# Edits to a nanobody designed against the Bkd operon transcriptional regulator

The nanobody covered a surface of the *Pseudomonas aeruginosa* Bkd operon transcriptional regulator that had two parts: a helix mixing acidic and aliphatic side chains, and a nearby loop bearing polar and aromatic ones. All structures and binding effects described here were computed rather than measured.

Target sequence: MAELDRIDLKILRALADDGRLSWRDLAQKVGLSLTPTLRRVRRLEEEHYIQGYFARLDEERLSGAMSVFVSVSLEKQTGDYLARFEERIVDAPQVMSCFQMTGDADYMLRVVVKDLAAYQAFLTNTLTCIPGVAGIKSAFALKSVMLRSAPPL

Starting nanobody sequence: QWQLVESGGGLVQAGGSLRLSCTASGFISILLRMGWYRQTAGNEREWVAFIYSNGNTLYADSVKGRFTISRDNAKNTVYLQMNSLKPEDTAVYYCAALAYYKGRRSWGQGTPVTVSS

Predicted structure:
């Protein structure tokens, strides 16, 4: 909190919008010369406010237009069942996110597949094979309205 | 990228204790999950204990009650306190970290632990 000032936040906002900004363009956007700008960016990276730089890919054209939000319930919430589930999910490339949830379901996944047959294969080959999975509820996304990569700054 | 460095392994008598340490290059407080795995010859790595960014912990049934995972954010270090060691705990122990944005594990080099009867 006390470590981030107004200029640091401007840098974070600018890089969140365009991670390929040159240091010169970034400096101009935040009102500094090149050297102090670079020093701040390096500090933000070293202090892990910046986790990395990644391309945003077109999921629809590369992997398929179908997003499925999957609620998963386990028969027991013991450490072994939780760990087995999470270990298998980490290795499943179709799973774009996985959250442990409060409420009736234990996990919520977003799964991206090209079509329903691919989703059925994912269920058969990945999800139902995990010991302790007791319930699966699928909700198919009709369209993507908005996806943000940066938190409010 | 962060690097993971384990320490604390060695030879110990059954019933004894060891404390493993894993230091991450400044990423420990933001990682989704830090943890320990172990591997015996000819077998796949198996999970031992996890600690999540919110402080929650999970333990494999084989170590529950004997092992304790903890973290020291000031030192960017995760610890595995191993008490009441058994010969079955003999393995190479690996530190691992799972970051939210990567969705894959990063591994340490491993530290061997031998528990003699």
């Amino acid at each position: 909190m006390a470590e981030l000032d107004r200029i640091d936040l401007k840098i974070l906002r600018a890089l969140a919008d365009d991670g390929r900004l040159s240091w010169r363009d970034l400096a101009q956007k935040v009102g500094l010369s090149l050297t102090p700008t670079l020093r701040r960016v390096r500090r933000l990276e070293e202090e892990h406010y910046i986790q990395g730089y990644f391309a945003r890919l077109d999921e629809e054209r590369l992997s398929g237009a179908m997003s499925v939000f999957v609620s998963v319930s386990l028969e027991k919430q013991t450490g072994d069942y939780l760990a087995r589930f999470e270990e298998r999910i980490v290795d499943a490339p179709q799973v774009m996110s996985c959250f442990q949830m409060t409420g009736d379901a234990d996990y919520m996944l977003r799964v991206v597949v090209k079509d329903l047959a691919a989703y059925q294969a994912f269920l058969t080959n990945t999800l139902t094979c995990i010991p302790g999975v007791a319930g699966i509820k699928s909700a198919f996304a009709l369209k993507s309205v908005m996806l943000r990569s940066a938190p409010p700054l | 990228q962060w690097q993971l460095v384990e320490s604390g392994g060695g030879l110990v008598q059954a019933g004894g204790s060891l404390r493993l340490s894993c230091t991450a290059s400044g990423f420990i407080s933001i990682l989704l999950r830090m943890g320990w795995y172990r591997q015996t010859a000819g077998n796949e790595r198996e999970w031992v204990a996890f600690i999540y960014s919110n402080g929650n912990t999970l333990y494999a049934d084989s170590v529950k009650g004997r092992f304790t995972i903890s973290r020291d954010n000031a030192k960017n270090t995760v610890y595995l306190q191993m008490n009441s060691l058994k010969p079955e705990d003999t393995a190479v122990y690996y530190c691992a970290a799972l970051a939210y944005y990567k969705g894959r594990r990063s591994w340490g080099q491993g530290t061997p632990v031998t528990v003699s009867s």

Residues were numbered sequentially along each chain, not by an antibody scheme. In the starting model, binder Arg33, Tyr37, Phe50 and Arg105 converged on Glu87 of the target helix, while binder Ile30 and Tyr101 lay against the target loop. Each trial was made on the baseline, the best design up to that point, and compared with it.

## Trial 1: arginine 105 to serine

Binder Arg105, in CDR3, formed salt bridges with target Glu87 and Asp91, hydrogen-bonded to the Glu87 backbone and rested against Val90. Against the target, the serine form was predicted to perform worse than the baseline, and it was dropped.

Ser105 held no lasting contact, and binder Leu98 left target Val90, although binder Phe27 gained packing against the target loop. A short, neutral side chain probably could not replace a long cation reaching between carboxylates.

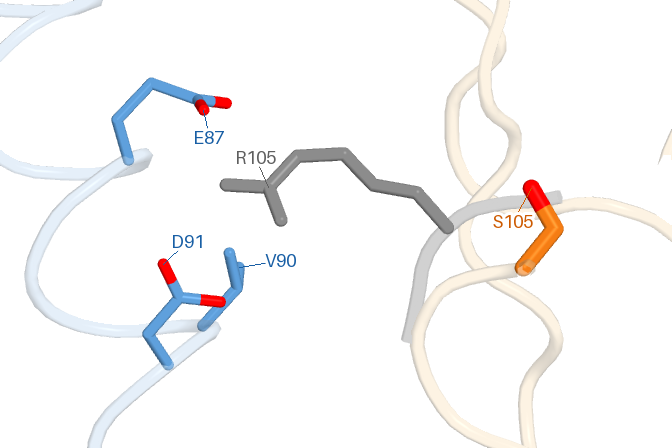
Arginine 105 to serine, with the old side chain gray, the new one orange and target Glu87, Val90 and Asp91 blue. Only one of the repeated predictions is pictured each time, with dashes for its possible hydrogen bonds; a bond that most other predictions lack is treated as absent in the text.

## Trial 2: phenylalanine 27 to serine, phenylalanine 50 to valine, arginine 105 to histidine

Binder Phe27 (CDR1) grazed target His48, binder Phe50 (CDR2) covered target Ala83 and Glu87, and Arg105 paired with the helix acids. This variant's predicted binding was far weaker than the baseline's.

It could not be placed reliably on the target. Losing both aromatic packing and a dependable positive charge may have undone the helix contact, though the edits were not separated.

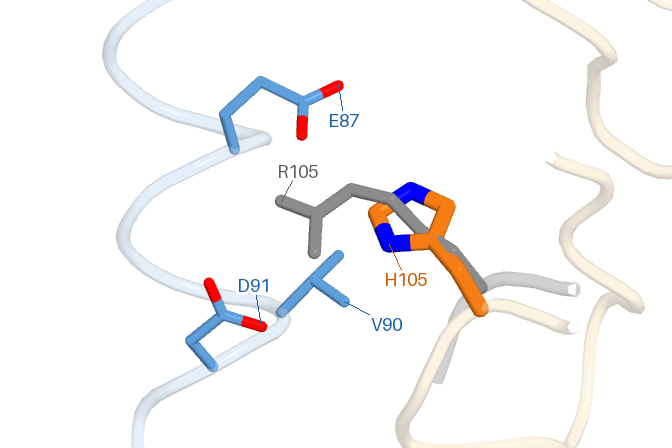
Arginine 105 to histidine, beside target Glu87, Val90 and Asp91.

## Trial 3: phenylalanine 27 to serine

Binder Phe27, with its marginal contact to target His48, was edited alone. In the modelled comparison, the serine variant underperformed the baseline.

Ser27 also only brushed His48, but other contacts shifted. Binder Gln1 and Trp2 met the target loop, while binder Ile30, Phe50 and Leu98 lost packing against target His48, Glu87 and Val90, respectively. The ring may therefore have helped position the binder despite touching little.

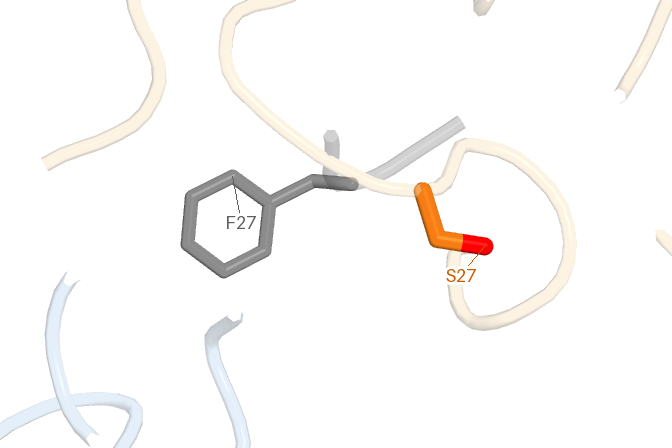
Phenylalanine 27 to serine, with the old binder overlaid on the new pose and no target residue near enough to draw.

## Trial 4: glycine 26 to threonine, tyrosine 52 to arginine, leucine 98 to methionine

Binder Gly26 (CDR1) had no stable contact, Tyr52 (CDR2) packed against and hydrogen-bonded to target Glu86, and Leu98 (CDR3) touched target Val90. All told, the variant was expected to bind far more weakly than the baseline.

No dependable bound arrangement emerged, so contacts could not explain the loss. Offering arginine to an acidic patch was evidently not sufficient in this combination.

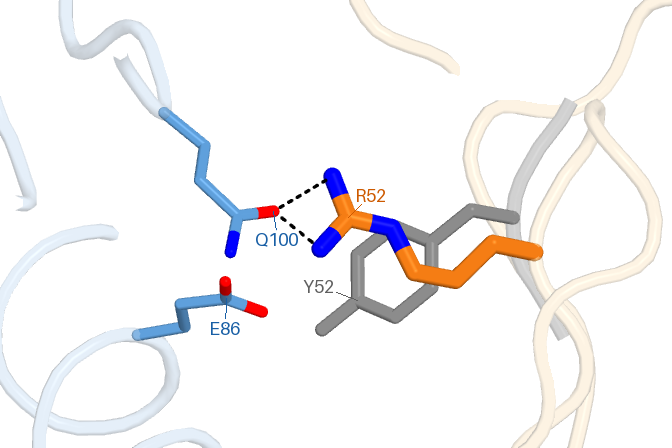
Tyrosine 52 to arginine, beside target Glu86 and Gln100.

## Trial 5: glycine 26 to glutamate, isoleucine 30 to threonine, leucine 98 to serine

Binder Gly26 lacked a steady partner, Ile30 (CDR1) lay against target His48, and Leu98 against target Val90. The edited form performed about on a par with the baseline in the predictions and was not adopted.

Glu26 found no partner, Thr30 packed against target Gln51, and Ser98 only skimmed Val90. Binder Trp47 gained a hydrogen bond to target Asp80, while Arg105 lost its Val90 packing. These gains and losses plausibly cancelled.

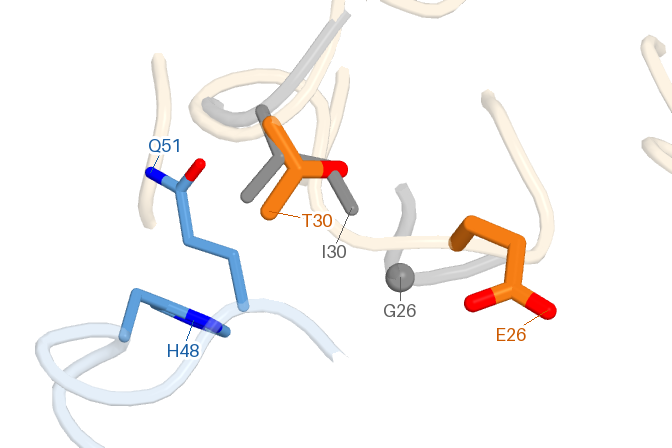
Isoleucine 30 to threonine and glycine 26 to glutamate, with target His48 and Gln51 and the old binder overlaid on the new pose.

## Trial 6: phenylalanine 27 to leucine, tyrosine 101 to arginine, glycine 103 to valine

Binder Phe27 grazed target His48. In CDR3, Tyr101 rested on target Gln51 and Phe54, and Gly103 just reached target Val90. The variant's computed binding was far weaker than the baseline's.

Its position on the target was uncertain. Removing two aromatic rings or restricting a flexible glycine could each have contributed.

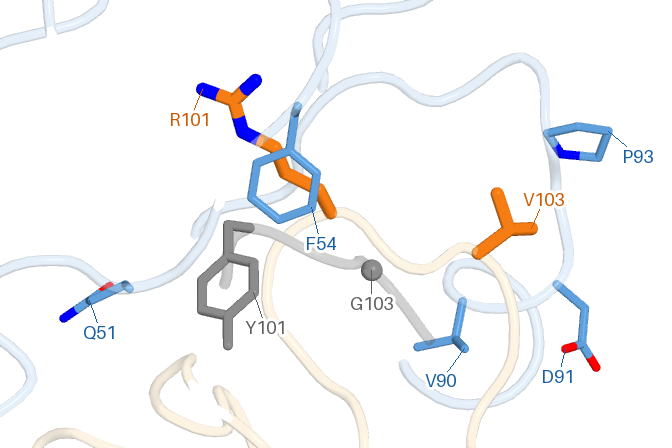
Tyrosine 101 to arginine and glycine 103 to valine, with target Gln51, Phe54, Val90, Asp91 and Pro93.

## Trial 7: phenylalanine 27 to asparagine, phenylalanine 50 to lysine, tyrosine 101 to lysine

Binder Phe27 brushed target His48, Phe50 covered target Ala83 and Glu87, and Tyr101 met target Gln51 and Phe54. This set of edits fell far short of the baseline in predicted binding.

The complex could not be modelled with confidence. Polar, flexible side chains were presumably poor substitutes for broad aromatic faces, even with a lysine introduced near Glu87.

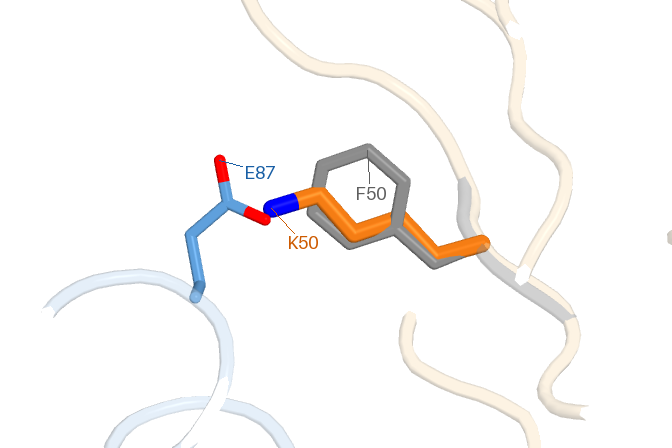
Phenylalanine 50 to lysine, with target Glu87 and the old binder overlaid on the new pose.

## Trial 8: lysine 102 to tyrosine

Binder Lys102, in CDR3, made no persistent contact. Overall, the tyrosine variant was predicted to bind more strongly, and it became the baseline.

Tyr102 packed against target Phe54, and binder Ser29 gained a hydrogen bond to target Gln51. The likely benefit was that a previously idle position now offered a ring to an aromatic partner.

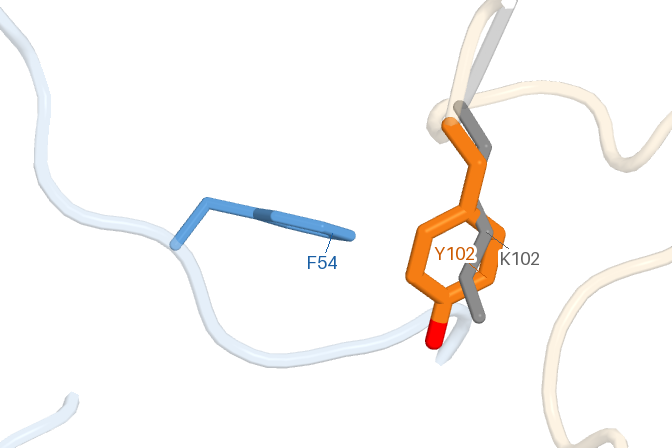
Lysine 102 to tyrosine, beside target Phe54.

## Trial 9: phenylalanine 27 to serine, isoleucine 30 to tyrosine, arginine 105 to serine

In the new baseline, binder Ile30 met target Gln51 through packing and a backbone hydrogen bond. Phe27 still grazed target His48, and Arg105 bridged target Glu87 and Asp91. The edited form was computed to perform far worse than the baseline.

No trustworthy placement was found. Both serine edits had been unfavorable alone and probably contributed again, while the effect of Tyr30 remained unknown.

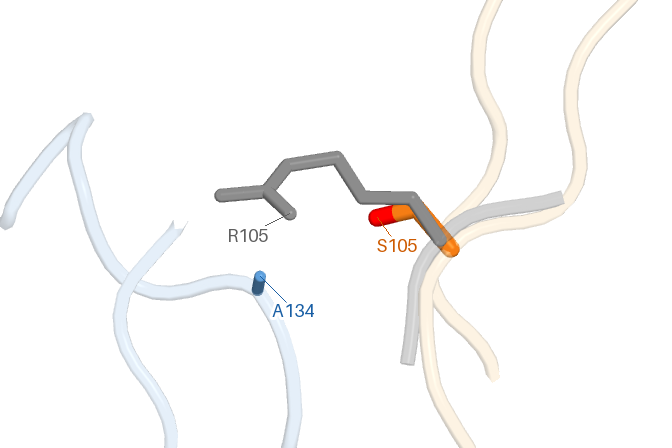
Arginine 105 to serine, with target Ala134 and the old binder overlaid on the new pose.

## Trial 10: glycine 103 to phenylalanine

Binder Gly103 made only glancing contact with target Val90. The phenylalanine variant's expected binding was far weaker than the baseline's.

The model was too uncertain to assign new contacts. A bulky ring may not have fitted here, or may have distorted CDR3.

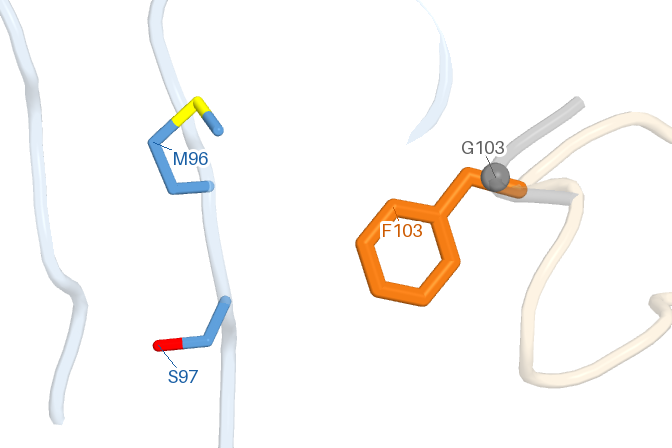
Glycine 103 to phenylalanine, with target Met96 and Ser97.

## Trial 11: isoleucine 28 to valine, isoleucine 30 to arginine, tyrosine 101 to glycine

Binder Ile28 (CDR1) lay against target Glu45, Gln51 and Gly52 and made a backbone hydrogen bond to His48. Binder Ile30 engaged target Gln51, and Tyr101 touched both Gln51 and Phe54. Together, the edits outperformed the baseline in predicted binding and were carried forward.

Val28 and Arg30 kept the backbone hydrogen bonds but not the packing, Gly101 scarcely reached Phe54, and binder Ser29 lost a hydrogen bond to Gln51. Binder Phe27, however, settled against target Glu45, Ile50 and Gly52. Smaller side chains at 28 or 101 may have let this ring seat, but no single edit could be credited.

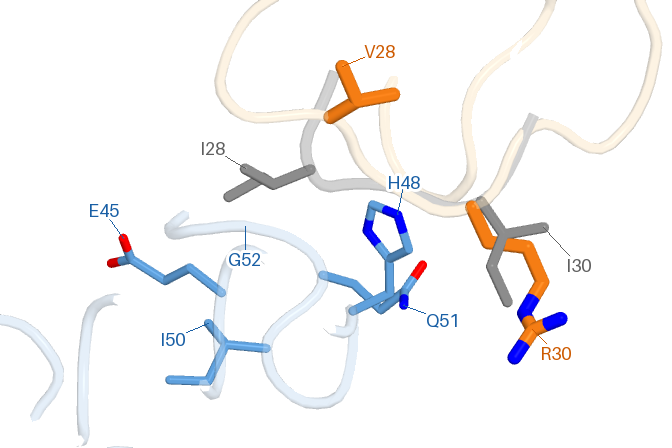
Isoleucine 28 to valine and isoleucine 30 to arginine, with target Glu45, His48, Ile50, Gln51 and Gly52.

## Trial 12: asparagine 56 to serine, leucine 98 to valine, tyrosine 100 to glutamate

Binder Asn56 (CDR2) had no regular partner. In CDR3, Leu98 touched target Val90 and Tyr100 touched target Gln51. On balance, the variant was modelled to bind more strongly, and it replaced the baseline.

Ser56 stayed unengaged, Val98 retained the Val90 contact, and Glu100 brushed target Phe54. Binder Arg33 gained a salt bridge to target Glu86, and binder Phe50 gained packing against target Ala83, while binder Val28, Ser29 and Arg105 lost hydrogen bonds. A better fit on the helix perhaps outweighed those losses, though the edit responsible was not isolated.

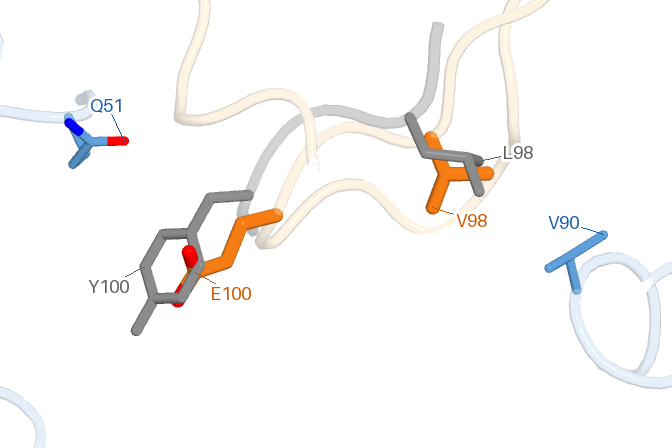
Leucine 98 to valine and tyrosine 100 to glutamate, with target Gln51 and Val90.

## Trial 13: glycine 103 to proline

Binder Gly103 now had no sustained contact. Against the target, the proline form was predicted to perform slightly better than the baseline, and it was kept.

Pro103 had no steady partner either, so contacts did not explain the gain. Compact proline might have stabilized a CDR3 shape that phenylalanine disrupted.

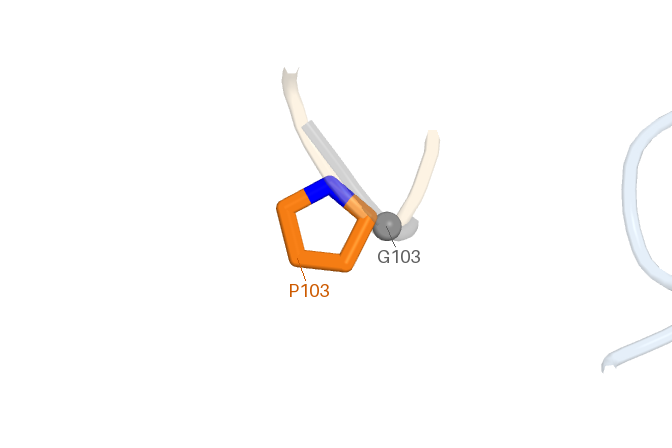
Glycine 103 to proline, with no target residue near enough to draw.

## Trial 14: glycine 101 to leucine

Binder Gly101 lightly touched target Phe54. The leucine variant's predicted binding was far weaker than the baseline's, and it was discarded.

Leu101 packed against Phe54, binder Arg30 packed against target Gln51, and binder Arg104 hydrogen-bonded to the backbone of target Val95 and Met96. Yet binder Phe27 left target Glu45, Ile50 and Tyr53. Bulk at 101 may have shifted the binder and unseated that ring, consistent with its marginal contact in the Tyr101 baselines.

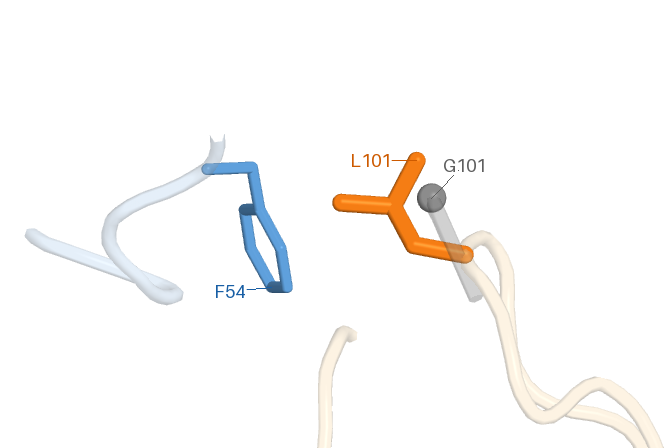
Glycine 101 to leucine, beside target Phe54.

## The final design

The best design came from trial 13. It carried Val28, Arg30, Ser56, Val98, Glu100, Gly101, Tyr102 and Pro103, had a confidently modelled interface, and was predicted to bind far better than the starting nanobody.

Final sequence: QWQLVESGGGLVQAGGSLRLSCTASGFVSRLLRMGWYRQTAGNEREWVAFIYSNGSTLYADSVKGRFTISRDNAKNTVYLQMNSLKPEDTAVYYCAAVAEGYPRRSWGQGTPVTVSS

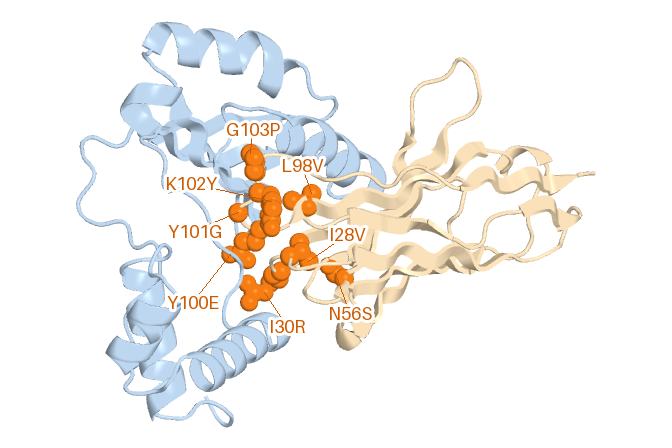
The final complex, with the target pale blue, the binder pale orange and side chains that differ from the start as orange spheres.

## What the predictions favored

On the target helix, the predictions favored long cations alongside aromatic packing. Binder Arg105 paired with target Glu87 and Asp91, and binder Arg33 with Glu86 and Glu87. Binder Tyr37 and Tyr52 hydrogen-bonded to Glu87 and Glu86, respectively, while binder Trp47, Phe50 and Leu58 together covered target Gly79, Leu82 and Ala83. Of these binder positions, only 105 was tested alone.

On the target loop, they favored aromatic rings at binder positions 27 and 102, the first against target Glu45 and Ile50 through Tyr53, the second against Phe54. The backbone of binder residues 29 and 30 held target Gln51. Glycine suited binder position 101, and proline was marginally preferred at 103.

The edits to avoid, by these predictions, were serine at 27 or 105, leucine at 101 and phenylalanine at 103. Combinations that exchanged interface aromatics for lysine or arginine were also disfavored, despite the acidity of the helix.